The starting design is a nanobody set against a mostly helical face of a DUF35 domain-containing protein from Pyrobaculum.

Target: MFILVARCTKCGSEFELSESCPNGHPPPYALRVKLRDCEVRDFERFALLPSFVQQLVLTSIEVGEAEGQLLPILLRLRDYGVVVCN

Starting nanobody: QVQLVESGGGLVQPGGSLRLSCVASGFTFSSDIFIYVGWFRQAPGKEREGLSLIFNGPRGTTSYSDSVKGRFTISRDNAKNTVYLQMNSLKPEDTAVYYCVAHISDYLEDGNYWGQGTQVTVSS

The predicted pose of the binder on its target:
Amino acid sequence: MFILVARCTKCGSEFELSESCPNGHPPPYALRVKLRDCEVRDFERFALLPSFVQQLVLTSIEVGEAEGQLLPILLRLRDYGVVVCN
Amino acid sequence: QVQLVESGGGLVQPGGSLRLSCVASGFTFSSDIFIYVGWFRQAPGKEREGLSLIFNGPRGTTSYSDSVKGRFTISRDNAKNTVYLQMNSLKPEDTAVYYCVAHISDYLEDGNYWGQGTQVTVSS
Repeated sequence: MFILVARCTKCGSEFELSESCPNGHPPPYALRVKLRDCEVRDFERFALLPSFVQQLVLTSIEVGEAEGQLLPILLRLRDYGVVVCN
Repeated sequence: QVQLVESGGGLVQPGGSLRLSCVASGFTFSSDIFIYVGWFRQAPGKEREGLSLIFNGPRGTTSYSDSVKGRFTISRDNAKNTVYLQMNSLKPEDTAVYYCVAHISDYLEDGNYWGQGTQVTVSS
């Protein structure tokens, strides 16, 4: 599952995109993607990605989190069945 | 330069077990240039199938294909520069040549390095 959250750059609190920092810090906030129970499923297609993409995806799966900029790639990989999340 | 050598294949009865080994030379599994090691197989007349990988991250995250999940376990031993595939509950459809693959990336090299393969035959 890919979940988007906001992260306050001053205190590190995470909250829904429509909300503000609970400690009163103003925007801008960092966009983060949360990954839960994700794994690579189609290794053949995965291996064809550029190496930096392969590394970013595996790091994101291991950490459970990615920068918001990676979301379009993660969504495409999920939609094609290359990455599966429960 | 980078070389992977598989071993541990053989003939086994259905329901049996084998442990494959993949020994690396030309890089170490403790090195930062290695991204992951995976296991693939190819049966006669079929396309190559990816089975598992182990990521070179702090947690050593692993992934498995649906065809082997719950039966196969990937692991590594950095002291021996070796990755293993423990294969349990083997079935005739597991008959194939098994390859280990290392994905390495640095400023000069970027790609997959394949072993020669080891034959696994599951037959009564």

All structures and binding outcomes here are computed predictions, not measurements. Numbering is sequential along each chain, not by an antibody scheme.

Binder Y36 in CDR1, F40 in the framework, and L53 and F55 in CDR2 cover a hydrophobic patch of target V40, F43, F46 and L58. Binder residues 59 to 61 hydrogen-bond to target E62, CDR3 reaches target S51, and binder D66 and K69 form salt bridges with target R41 and E39.

The first candidate, R59L, replaces a CDR2 arginine that touches and hydrogen-bonds to target E62. In the model, it seems to bind about as strongly as the start, which I keep. Leucine retains the packing and the bond from its own backbone, so the arginine side chain looks dispensable.

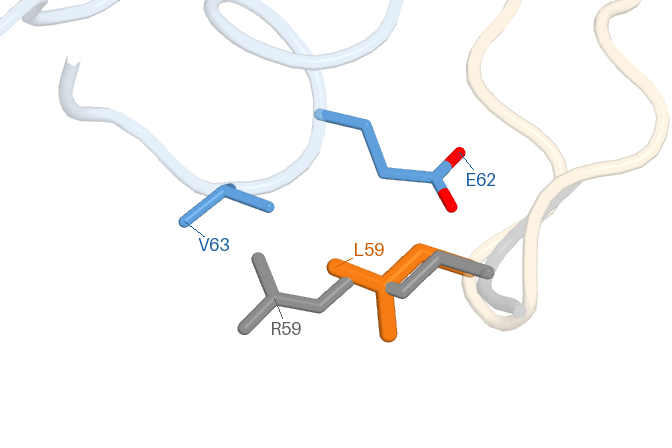
R59L beside target E62 and V63, with the old side chain gray, the new one orange and target residues blue. In every panel, a dashed line is a polar contact in that particular model; the text counts only contacts that most of the models share.

I35S and H103Y change a CDR1 isoleucine resting on target Q55 and a CDR3 histidine bonded to target S51. With the start as baseline, the pair sharply lowers predicted affinity. No reliable placement emerges, and the two effects cannot be separated.

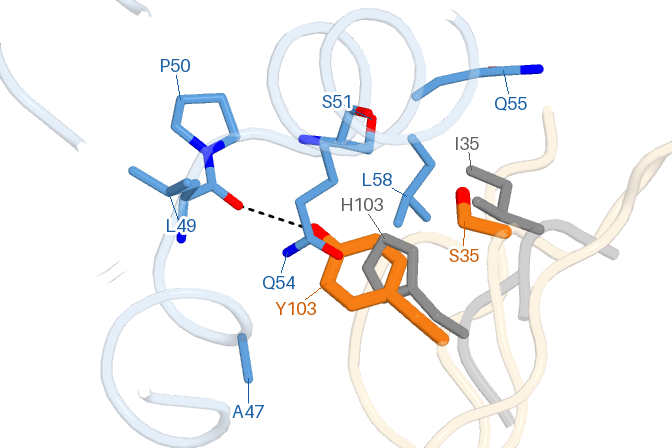
H103Y and I35S near target S51, Q54 and Q55.

Next come Y36Q, G60N and H103R. Y36 contacts target F46, Q54 and L58, the G60 backbone bonds to target E62, and H103 bonds to target S51. My prediction is that the trio greatly weakens binding. The pose is uncertain, though losing the tyrosine's cover of the hydrophobic patch is a plausible cause.

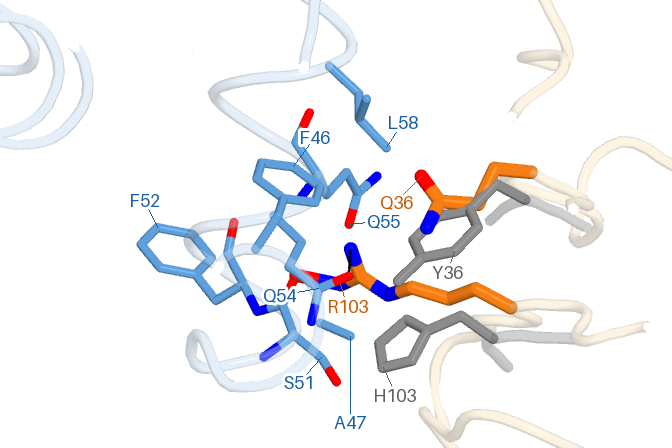
H103R and Y36Q with target F46, S51, Q54 and L58.

I35S now comes with N112F, altering the contact with target Q55 and a CDR3 asparagine that grazes target A47. The modelled variant appears to bind far less strongly than the start. It has no dependable pose; I35S recurs in a loss but is never tested alone.

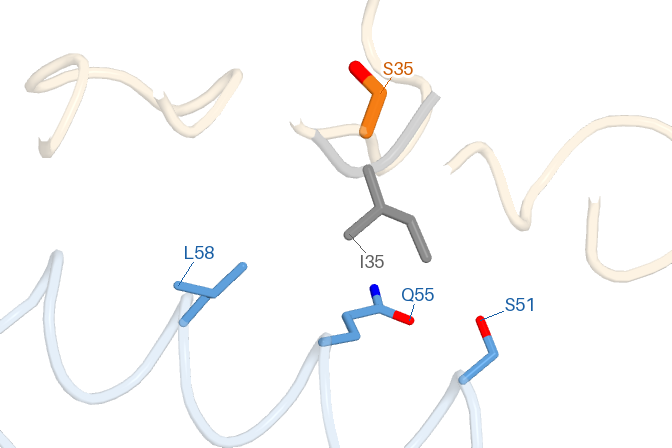
I35S beside target S51, Q55 and L58.

F55D puts aspartate in place of a ring lying against target L58, T59 and E62. Relative to the start, computed affinity falls steeply. The model cannot place this variant with confidence. I infer a double cost: lost hydrophobic contact and a negative charge beside target E62.

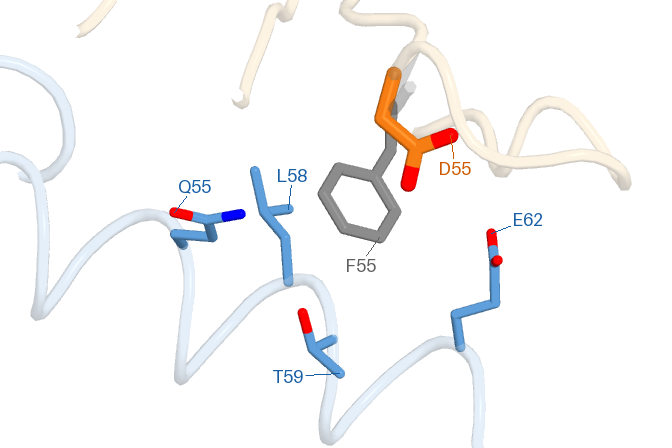
F55D laid onto the earlier design's pose, near target L58, T59 and E62.

Y36R, F55L and P58V replace both aromatics touching target L58 and a proline that brushes target E62. I expect much weaker binding. No trustworthy contacts are available, but removing both rings probably undermines the centre of the interface.

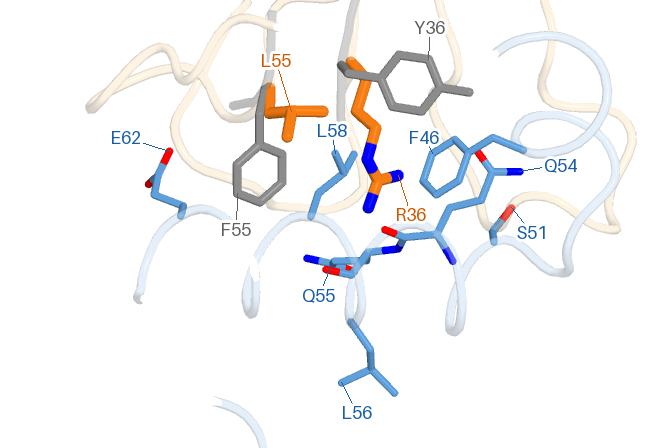
Y36R and F55L overlaid on the earlier pose, with target F46, L58 and E62.

L53W, F55Y and G57N all enlarge CDR2 residues. L53 sits against target V40, F43 and L58, F55 spans target L58 to E62, and G57 skims target E62. This variant is predicted to bind far less strongly than the start. Its placement is unresolved, so crowding is only a guess.

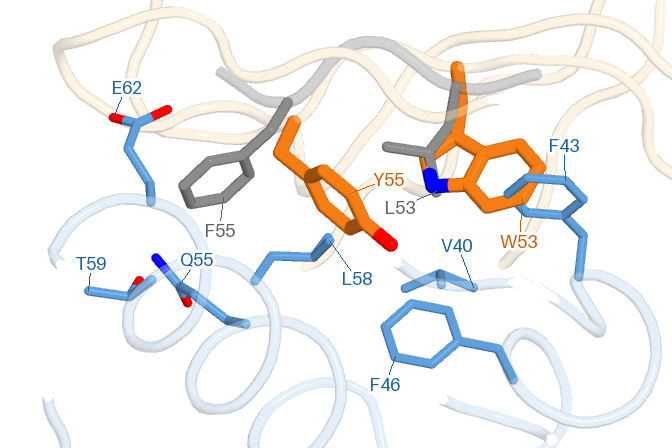
F55Y and L53W overlaid on the earlier pose, with target V40, F43, L58 and E62.

D110Y replaces a CDR3 aspartate that hydrogen-bonds to target S51. Against the start, it lowers predicted affinity. The pose is unreliable; the lost bond or the added bulk could be responsible.

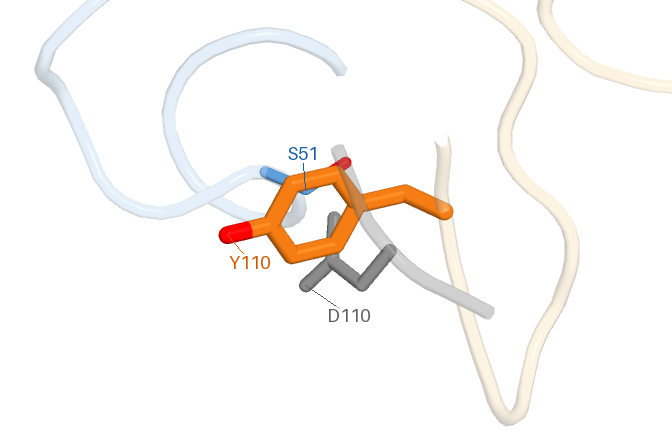
D110Y beside target S51.

V37A and N112L change a CDR1 valine with no steady target contact and the asparagine grazing target A47. My prediction is that they strengthen binding, and both carry forward in the best design so far. A37 still lacks steady contact and L112 only brushes target A47, while binder H103 gains a hydrogen bond to target Q54. CDR3 may settle differently, but neither change can take the credit alone.

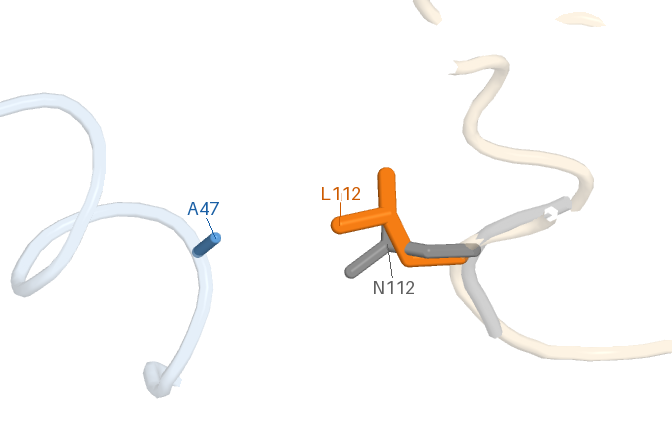
N112L beside target A47.

On this background come Y36P, H103T and D110T. Y36 meets target F46, Q54 and L58, H103 bonds to target S51 and Q54, and D110 bonds to target S51. In the model, the variant seems to bind far less strongly than the best design so far. No firm pose results. Proline may distort the backbone, and the threonines may not preserve the hydrogen bonds.

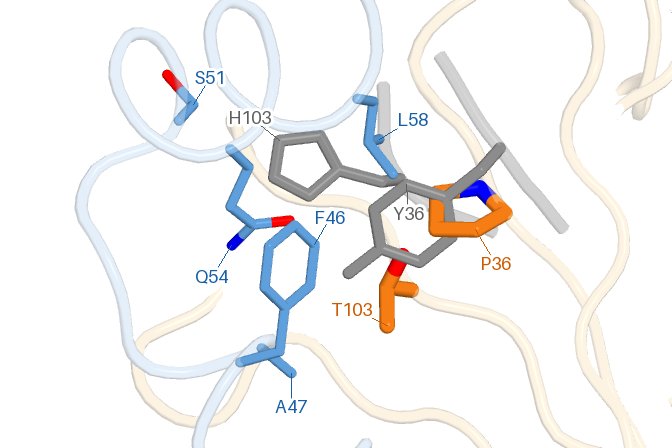
Y36P and H103T with target F46, S51, Q54 and L58.

F55H puts a smaller, polar ring where phenylalanine meets target L58, T59 and E62. With the best design so far as baseline, it greatly lowers computed affinity. Histidine still touches target L58 and gains a bond to target E62, but leaves target T59, while binder L53 loses target V40. The new bond apparently cannot repay the lost hydrophobic contact.

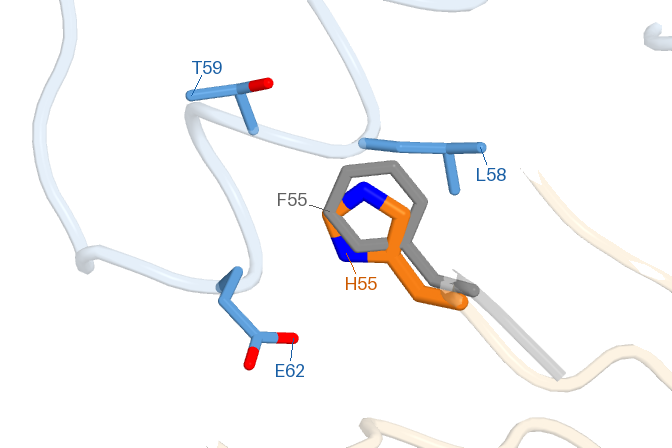
F55H against target L58, T59 and E62.

H103K replaces the histidine bonded to target S51 and Q54. I expect stronger binding, and the change is kept. Lysine holds the bond to target S51 and lies along target Q54 instead of bonding to it. Its long, flexible chain may fit this polar edge better than a rigid ring.

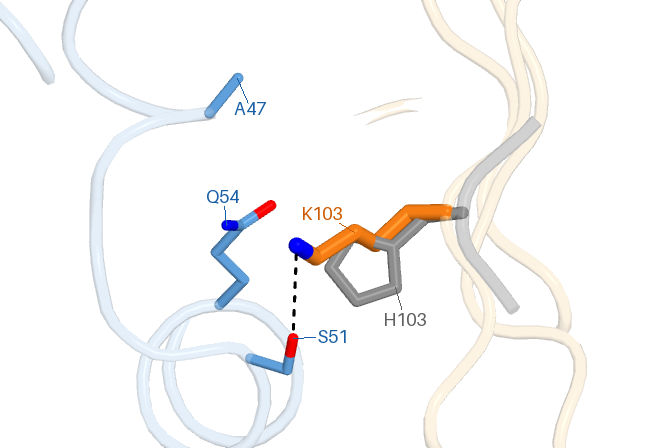
H103K with target A47, S51 and Q54.

I35N and K103F alter the isoleucine on target Q55 and the new lysine on target S51 and Q54. The modelled variant appears to bind far less strongly than the best design so far. N35 has no steady contact, and F103 keeps the packing without the hydrogen bond. Binder F34 comes onto the target while CDR2 loses contacts with target L58 and E62, suggesting a shifted fit.

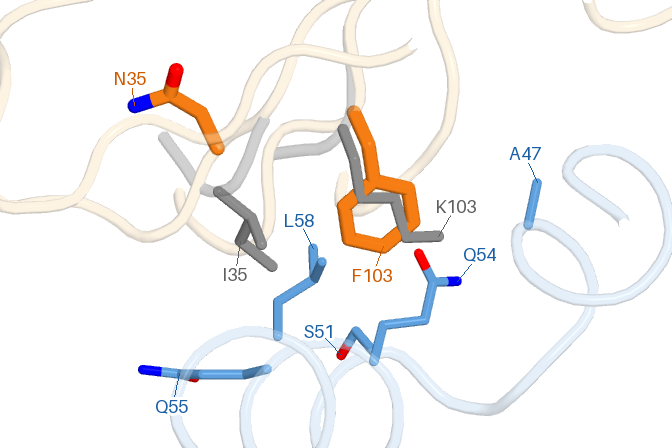
K103F and I35N near target S51, Q54 and Q55.

F55N and T61K replace the ring over target L58, T59 and E62 and a threonine bonded to target E62 through both backbone and side chain. Compared with the best design so far, predicted affinity drops sharply. N55 bonds to target E62 but loses target T59, K61 touches only target I61, and binder G60 loses its backbone bond. The loop's hold on the glutamate seems to loosen.

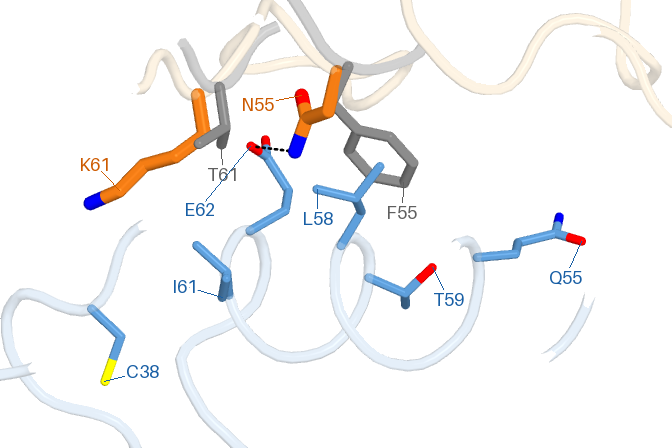
F55N and T61K with target L58, T59, I61 and E62.

S105F, D106G and E109L change CDR3, where S105 just reaches target Q55 and the other two make no steady contact. My prediction is that they strengthen binding, and all three carry forward. F105 rests against target S51 and F52, while G106 and L109 still lack steady contacts. The new aromatic contact is the likeliest reason, although the other changes could help shape the loop.

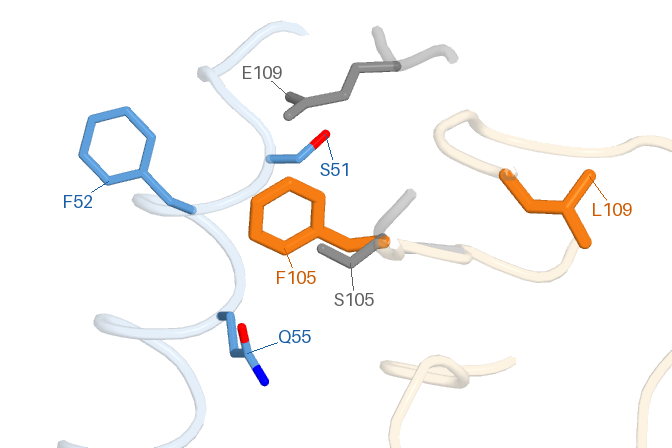
S105F and E109L with target S51, F52 and Q55.

Y36T, F55L and R59G shrink the two aromatics around target L58 and remove the arginine side chain at target E62. This variant is predicted to bind far less strongly than the best design so far. Its position is uncertain. Since R59L is tolerated, I suspect the missing rings, though glycine could also loosen the loop.

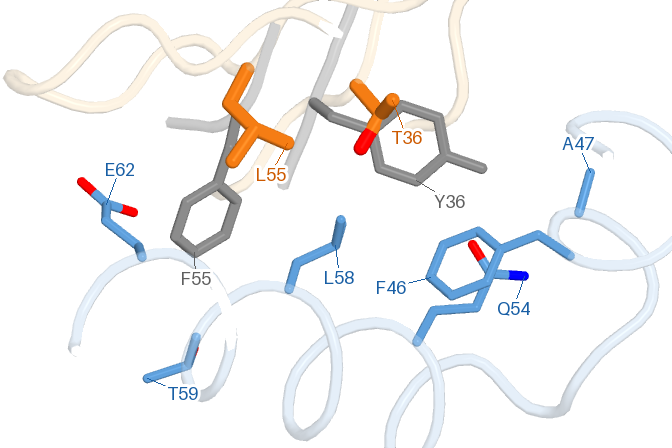
F55L and Y36T near target F46, L58 and E62.

L53W and F105W enlarge the leucine on target V40, F43 and L58 and the phenylalanine on target S51 and F52. Against the best design so far, they greatly lower computed affinity. W105 keeps its partners and adds target Q55, but W53 retains only target F43. Binder Y36 loses target F46 and binder G50 loses its bond to target E44, so W53 may be wedging the surfaces apart.

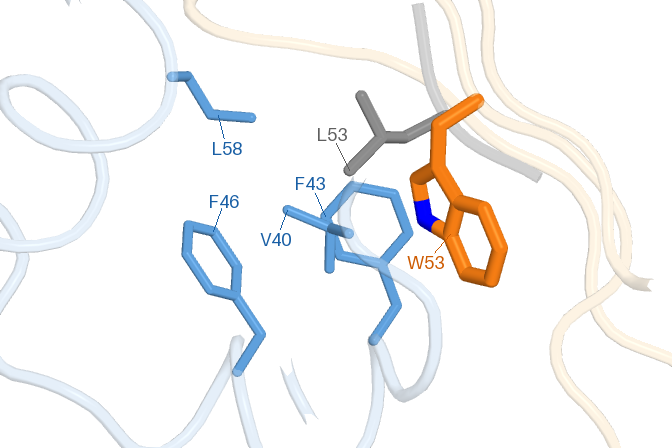
L53W among target V40, F43, F46 and L58.

I35S, L53H and F105H put polar residues at the contacts with target Q55, the hydrophobic patch and target F52, respectively. I expect binding to be much weaker than for the best design so far. S35 bonds to target Q55, but H53 loses target L58, and H105 leaves target S51 and F52 for Q55. Again, a new hydrogen bond seems a poor trade for nonpolar contact.

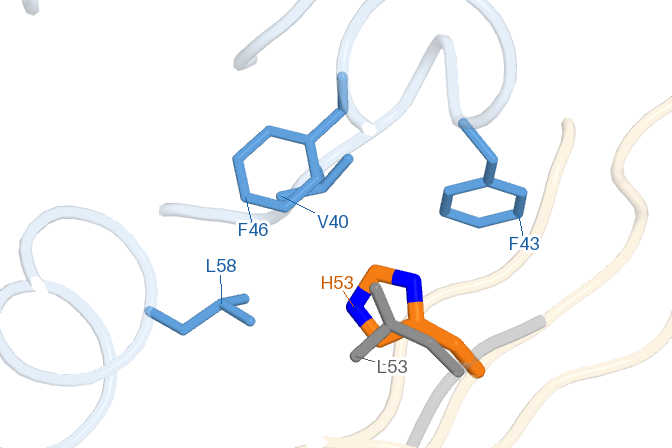
L53H among target V40, F43, F46 and L58.

The best design overall carries V37A, H103K, S105F, D106G, E109L and N112L. It is predicted to bind far more strongly than the start, with moderate confidence in the modelled interface.

Final nanobody: QVQLVESGGGLVQPGGSLRLSCVASGFTFSSDIFIYAGWFRQAPGKEREGLSLIFNGPRGTTSYSDSVKGRFTISRDNAKNTVYLQMNSLKPEDTAVYYCVAKIFGYLLDGLYWGQGTQVTVSS

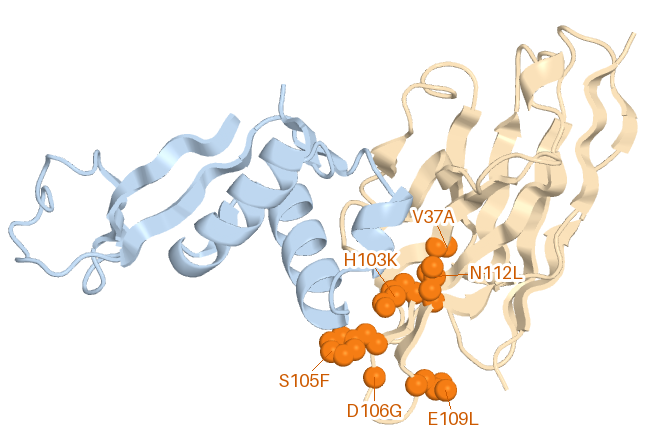
The final complex, with the target pale blue, the binder pale orange and side chains that differ from the start as orange spheres.

For this target, the predictions favor a binder that covers the hydrophobic patch with aromatics at 36, 40 and 55 and a medium-sized leucine at 53, with I35 alongside on target Q55. The evidence is cleanest for F55, where both single polar replacements fare far worse. Around this core, the favored designs keep the hydrogen bonds from binder 59 to 61 to target E62, as well as the framework salt bridges, which go untested.

The predicted gains centre on CDR3: a flexible hydrogen-bond donor at 103, aspartate retained at 110 for target S51, and probably a hydrophobic ring at 105 for target F52. The predictions argue against charged or polar residues in the core and, less directly, against tryptophan at 53 or a small polar residue at 35.